# Tuning a nanobody against YhbY

The target is the ribosome assembly RNA-binding protein YhbY from Peptoniphilaceae.

Target sequence: MITGKQRAQLKRLSHGMKPLMQIGKNGITPGVIEQIDKLLEDHELVKIALLQNTAVELNEAAQILTEALDAEFVQGIGSKLTLYRPAKEDPVIVLE

Starting nanobody, numbered sequentially rather than by an antibody scheme: QLQLVESGGGLVQAGGSLRLSCTASGRVKFMGWFRQGPGKEREFVALIFWNSGRTYYADSVKGRFTISRDNAKNTLYLQMNSLKSEDTAVYYCAAYPDRGSDDSSLGYWGKGTRVTVSS

Computed backbone of the complex, before any changes:
Amino acid sequence: MITGKQRAQLKRLSHGMKPLMQIGKNGITPGVIEQIDKLLEDHELVKIALLQNTAVELNEAAQILTEALDAEFVQGIGSKLTLYRPAKEDPVIVLE
Amino acid sequence: QLQLVESGGGLVQAGGSLRLSCTASGRVKFMGWFRQGPGKEREFVALIFWNSGRTYYADSVKGRFTISRDNAKNTLYLQMNSLKSEDTAVYYCAAYPDRGSDDSSLGYWGKGTRVTVSS
Repeated sequence: MITGKQRAQLKRLSHGMKPLMQIGKNGITPGVIEQIDKLLEDHELVKIALLQNTAVELNEAAQILTEALDAEFVQGIGSKLTLYRPAKEDPVIVLE
Repeated sequence: QLQLVESGGGLVQAGGSLRLSCTASGRVKFMGWFRQGPGKEREFVALIFWNSGRTYYADSVKGRFTISRDNAKNTLYLQMNSLKSEDTAVYYCAAYPDRGSDDSSLGYWGKGTRVTVSS
């Protein structure tokens, strides 16, 4: 679990990032989870866009994805969700 | 490879109830139900995390559907009450395997069980 200071650091790092993935009408499927798992290992900090027709609200999506992926919630603004998980191999982001 | 076997679909009158089952062949982190109605795309219905028991529901089914699990039988259930014609769909069981499984993502769906709600 990251601290408030670490979350603020991650928010600053994520500023201006484009979403690497979208979650659409099919919602959070096992395939979506697997795709995000790979993105987290490759990038550690990942922004995801929830399309208008998803079946779950942003806060529920955050709860599902953080539990499914053992990831940290960084930020949820509008339709965008930012998650963090350090890579198992050669992590790049050093938390304060 | 994780296998999912669904059962319990059928024809039911509006206002009625039906219980779906899905048995998984191995350990899962979470399981859930999705559905595809006529002329529609597959949509999320409900999800349960296996260890925590935490559940999530689509807004369209809250208060009418209950997802649950039986750890001893490794079986997922969906209790569907107060059924409406818009609940008519093929219902798919889905699972995400527990840690260490990574090669067969596309094989984590059941074949589906049909639910038809008539007036």

Every structure and outcome here is a computed prediction, not a measurement.

## 1. L106W

If the binder carried L106W, would its predicted binding get stronger? No, it would weaken. The binder's L106 has no consistent contact with the target, and with tryptophan there, the complex cannot be modelled reliably. The larger ring may be hard to accommodate, but no lost contact explains the drop. The starting design remains the running best.

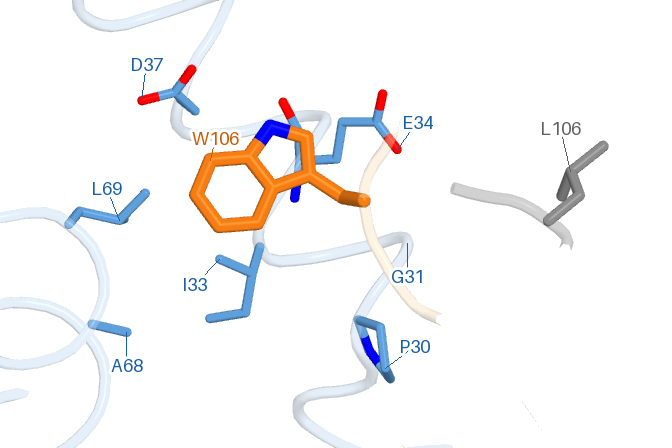
L106W overlaid on the earlier pose near target P30, I33, E34 and D37, with the old side chain gray, the new one orange and target residues blue. Dashes in these pictures mark polar contacts in a single prediction; only those that persist from model to model count as bonds in the text.

## 2. R54N, Y96E and S105D

Do R54N, Y96E and S105D compromise predicted recognition of the target? Yes, severely. Binder R54 forms a salt bridge with target E67, Y96 rests against target P30, I33 and E34, and S105 only grazes that same E34. The mutant's placement is uncertain. Putting a glutamate beside nonpolar residues and another acid looks costly, though the mutations cannot be judged separately here.

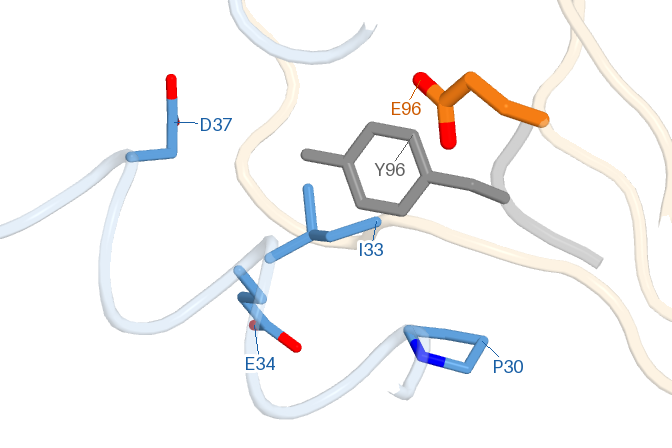
Y96E beside target P30, I33, E34 and D37.

## 3. F30Y, Y56V and Y96M

Can I order F30Y, Y56V and Y96M without worrying about losing binding? No, predicted binding drops sharply. Binder F30 touches target I33 and A68, while Y56 lies along target E60, Q63 and I64 and hydrogen-bonds to Q63. The mutant, which has no dependable binding position, adds a hydroxyl near a nonpolar patch and removes the rings at binder positions 56 and 96. Any of these could contribute.

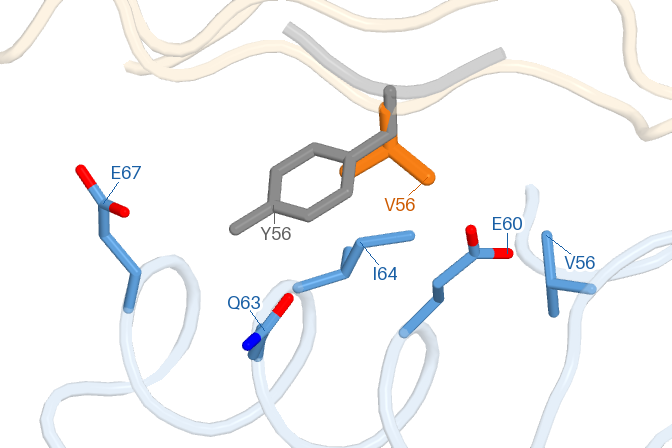
Y56V with target E60, Q63 and I64.

## 4. S101Y

Is the S101Y mutant predicted to strengthen or weaken binding? It is predicted to weaken it. Binder S101 has no regular partner on the target, and the tyrosine version cannot be placed with confidence. A small side chain becomes a bulky one, but the contacts leave the loss unexplained.

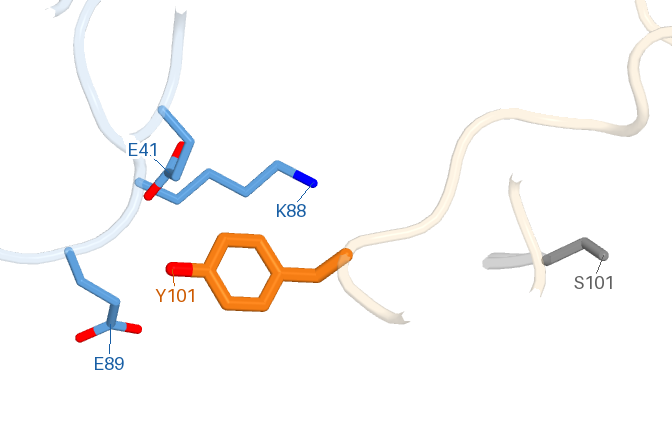
S101Y overlaid on the earlier pose, with target E41, K88 and E89.

## 5. K29Q, F49W and R54T

Are K29Q, F49W and R54T expected to enhance or reduce affinity? They are expected to reduce it greatly. Binder K29 makes a salt bridge with target D70 and hydrogen-bonds to the backbone of target E67 and A68. Binder F49 sits against target I64, E67 and A68. No clear arrangement emerges for the mutant, which may suffer from less positive charge near these acids, a wider ring at position 49, or both.

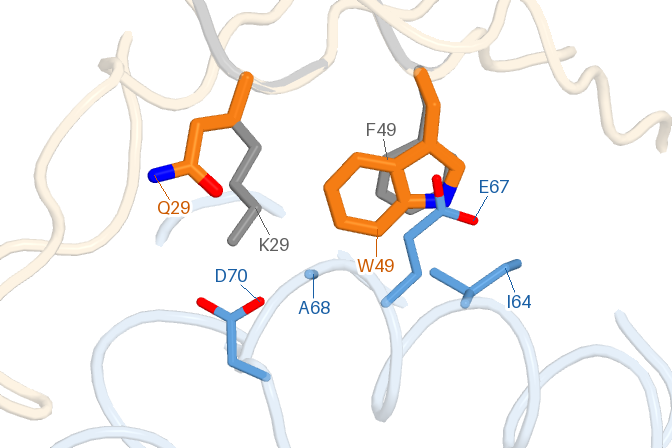
F49W and K29Q overlaid on the earlier pose, with target I64, E67, A68 and D70.

## 6. K29N, L47F and Y56W

Would K29N, L47F and Y56W make modelled binding stronger? No, it would become much weaker. Binder L47 and Y56 both lean on target I64, so enlarging them together could crowd that helix. Asparagine also lacks the charge that pairs binder K29 with target D70. These remain inferences, since the mutant's own contacts are unresolved.

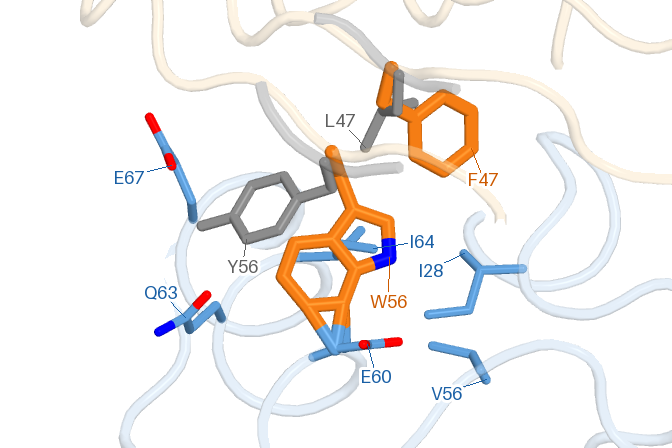
Y56W and L47F near target V56, E60, Q63 and I64.

## 7. S52N

Does S52N compromise recognition of the target? Yes, recognition is predicted to suffer. The hydroxyl of binder S52 hydrogen-bonds to target E67. Asparagine can donate hydrogen bonds too, yet this mutant yields no trustworthy complex. The position may need serine's short reach as well as its polarity.

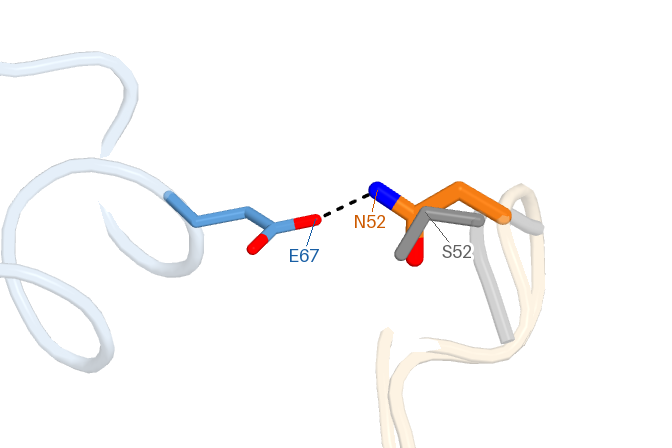
S52N next to target E67.

## 8. F30Y, F49I and Y56F

Is it safe to order F30Y, F49I and Y56F? No, binding is expected to fall steeply. Phenylalanine at binder position 56 lacks the hydroxyl for a side-chain hydrogen bond to target Q63. Isoleucine replaces the flat ring lying over target I64, E67 and A68, and binder position 30 gains a polar tip near target I33. Each change looks mild, but together they leave the binding geometry in doubt.

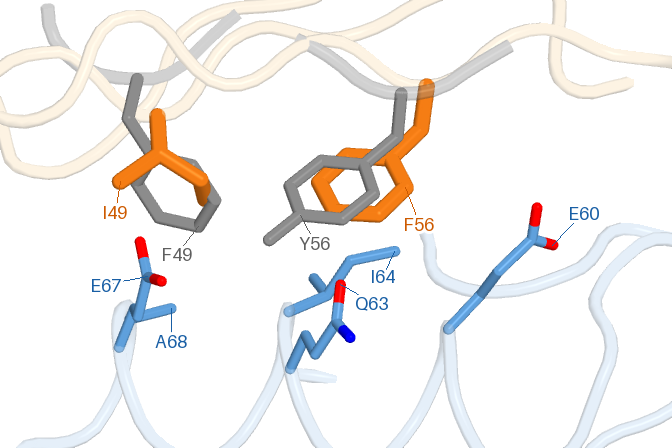
Y56F and F49I with target E60, Q63, I64, E67 and A68.

## 9. R54K

Is R54K predicted to strengthen or weaken binding? The prediction is weaker binding. The arginine's salt bridge to target E67 disappears, and lysine finds no lasting contact in its place. Binder L106 now touches target E34, which is not enough to compensate. Positive charge alone seems insufficient at position 54, where actually engaging the glutamate may matter more.

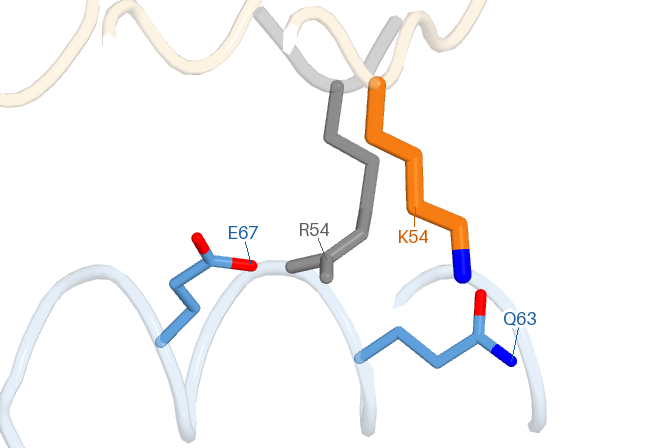
R54K near target Q63 and E67.

## 10. S52R, R54Y and D102T

Should we expect S52R, R54Y and D102T to raise or lower affinity? The computed result is a large reduction. Binder S52 and R54 both engage target E67, while binder D102 has no stable partner. Arginine near a glutamate sounds attractive, but the mutant has no convincing fit. Bulky groups at both 52 and 54 may disrupt the polar contacts already there.

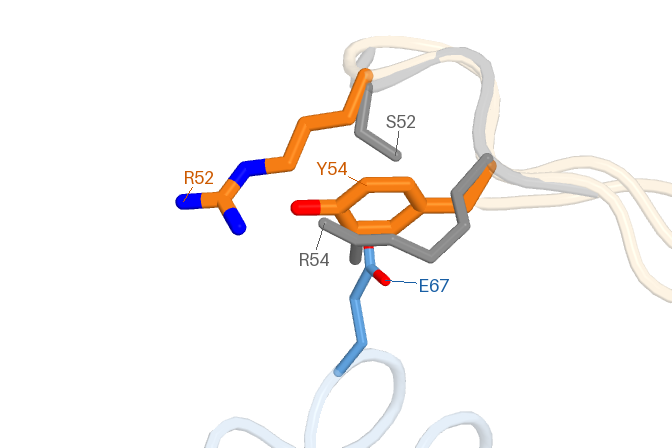
R54Y and S52R overlaid on the earlier pose beside target E67.

## 11. Y56R

If the binder carried Y56R, would predicted binding get stronger? No, it would be far weaker. Binder Y56 supplies a broad surface against target E60, Q63 and I64, plus the hydrogen bond to Q63. Arginine could in principle pair with target E60, but no reliable model supports that. This lone mutation suggests that charge is a poor substitute for tyrosine's ring and hydroxyl.

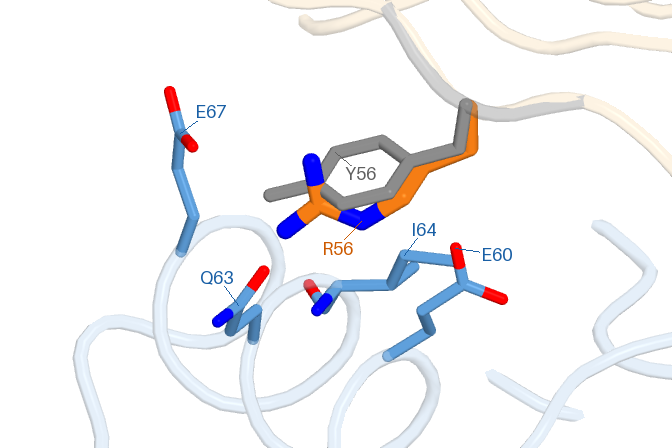
Y56R overlaid on the earlier pose, with target E60, Q63, I64 and E67.

## 12. N51D, R54S and G107L

Do N51D, R54S and G107L compromise recognition? Yes, predicted recognition is much poorer. Of these binder residues, only R54 holds a consistent contact, its salt bridge to target E67. Serine may be too short to replace it, the new aspartate may be repelled by the acidic surface, and leucine may restrict a loop that glycine keeps flexible. The mutant's structure is too uncertain to tell.

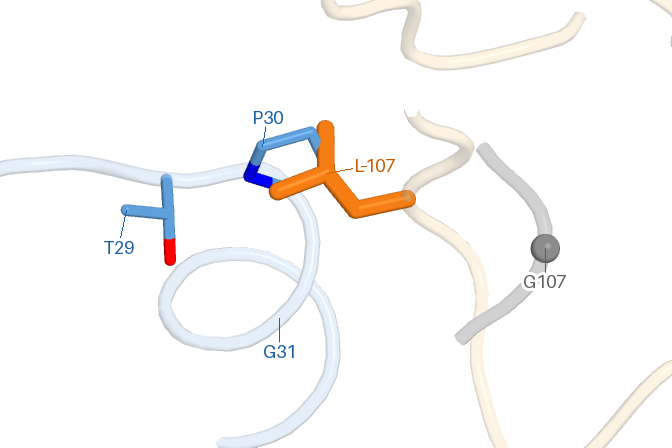
G107L overlaid on the earlier pose near target T29, P30 and G31.

## 13. K29S, Y56V and A94T

Can I order K29S, Y56V and A94T and expect to keep binding? No, a large loss is predicted. The binder gives up the charge facing target D70 and the ring against target Q63 and I64. Its small A94, which touches target P30, also becomes branched. The new contacts cannot be established, and although the result fits a need for binder Y56, the blame could be shared.

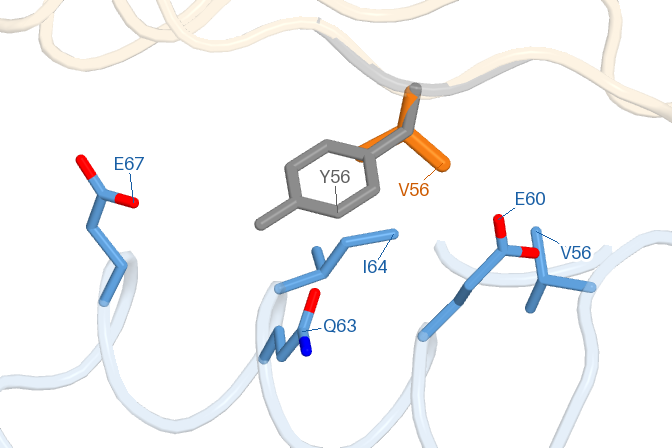
Y56V overlaid on the earlier pose, with target E60, Q63 and I64.

## 14. R54N

Is R54N on its own predicted to strengthen or weaken binding? It is predicted to strengthen it, and this mutant becomes the running best. A hydrogen bond from binder N54 to target E67 replaces the salt bridge, while binder Y56 loses its hydrogen bond to target Q63.

A compact amide may meet the glutamate at less cost than a long, flexible arginine, whereas lysine fails to hold it at all. The result also suggests that the loss in mutant 2 involves Y96E, S105D or both.

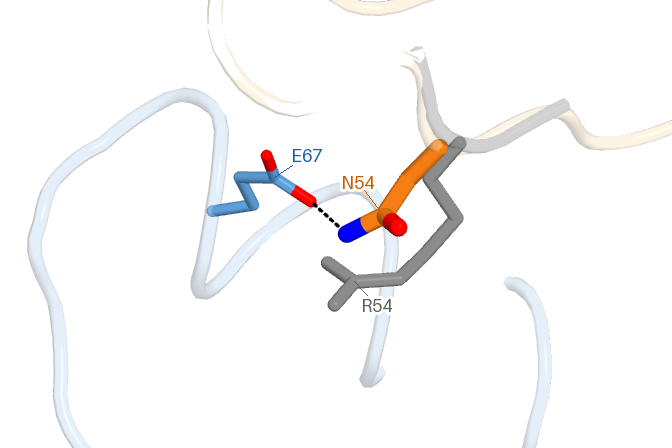
R54N beside target E67.

## 15. F49H, Y56W and D102K

Is adding F49H, Y56W and D102K expected to enhance or reduce affinity? It is expected to reduce it substantially, so only R54N carries forward. In the running best, binder F49 and Y56 share target I64, and D102 makes no persistent contact. A more polar ring at 49 and a larger one at 56 could spoil that nonpolar fit, though the mutant cannot be positioned well enough to check.

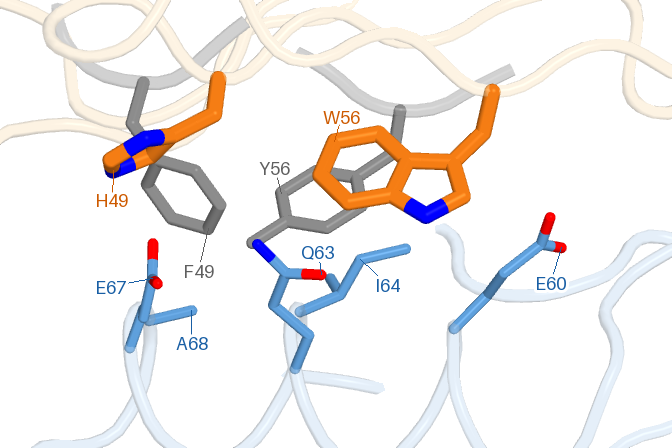
Y56W and F49H with target Q63, I64, E67 and A68.

## 16. F30M, Y96I and P97A

If the binder also carried F30M, Y96I and P97A, would predicted binding get stronger? Yes, much stronger, and all three join R54N in the running best. Binder M30 keeps the contact with target I33 but lets go of A68. Binder I96 stays against target P30 and I33, without the hydrogen bond that Y96 makes to target E34 in the R54N design. Like the proline before it, binder A97 has no regular target contact.

Elsewhere, binder S105 gains a hydrogen bond to target E34, L106 reaches target D37, and Y56 recovers its bond to target Q63. Binder K29 loses its bond to the backbone of target A68, and F44 leaves target A55 and V56. Slimmer nonpolar side chains and the removal of a rigid proline may let the binder settle more snugly, but no single mutation can take the credit.

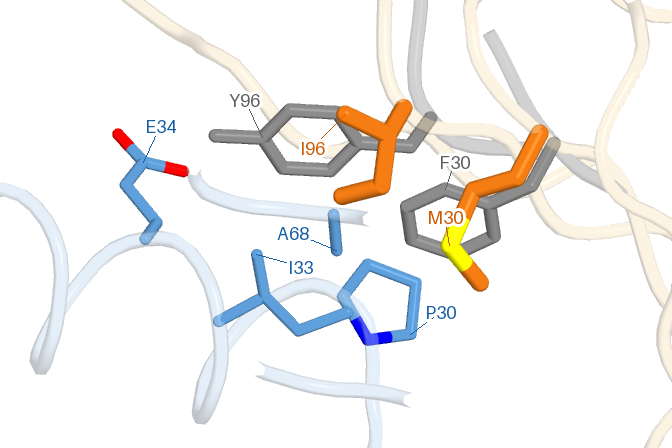
Y96I and F30M near target P30, I33, E34 and A68.

## 17. F49K, I96W and L106Y

Do F49K, I96W and L106Y compromise predicted recognition? Yes, badly, and the running best stays as it is. Lysine puts a charge where binder F49 covers target I64 and A68. Large rings replace binder I96, beside target P30 and I33, and binder L106, beside target E34 and D37. Buried charge and crowding are both plausible, but there is no dependable complex to confirm either.

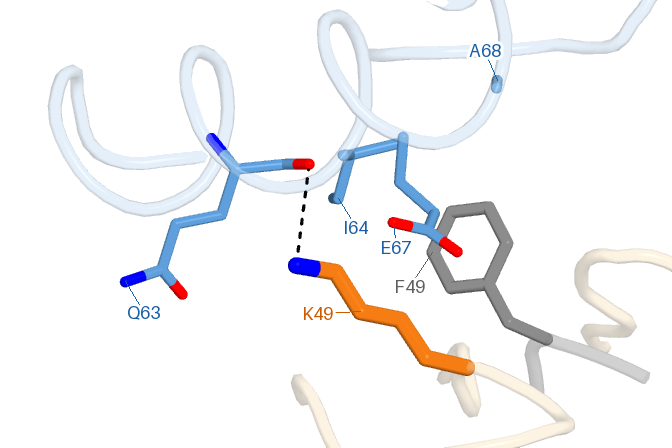
F49K with target Q63, I64, E67 and A68.

## What YhbY wants from a binder

The best design overall is mutant 16, carrying F30M, R54N, Y96I and P97A. It is predicted to bind far better than the start, and its interface is modelled with confidence.

Final sequence: QLQLVESGGGLVQAGGSLRLSCTASGRVKMMGWFRQGPGKEREFVALIFWNSGNTYYADSVKGRFTISRDNAKNTLYLQMNSLKSEDTAVYYCAAIADRGSDDSSLGYWGKGTRVTVSS

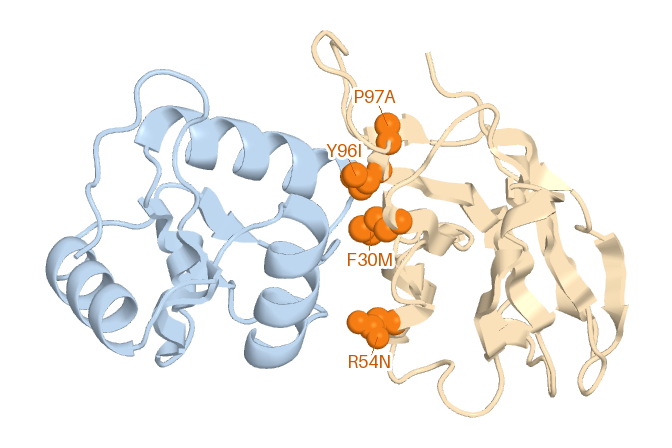
The final complex, with the target pale blue, the binder pale orange and side chains that differ from the start as orange spheres.

Along the target helix from E60 to A68, the predictions favor nonpolar cover for I64 from binder L47, F49 and Y56, with the tyrosine also bonding to target Q63. The evidence is most direct for Y56, since the other two change only in combinations. At target E67, they favor short, neutral hydrogen-bond donors, binder S52 and N54.

Around target P30 and I33, the favored combination is nonaromatic, hydrophobic M30 and I96 on the binder, together with A97. Binder F34, A94 and W109 also surround target P30, while S105, L106 and the backbone of G107 engage target E34. The best design keeps salt bridges from binder K29 to target D70 and from binder E41 to target K25, though neither is tested alone.

The predictions argue against arginine at binder position 56, lysine at 54, asparagine at 52, tyrosine at 101 and tryptophan at 106. Broadly, they favor keeping the rings at 49 and 56 and matching side-chain length to each partner over adding bulk or charge.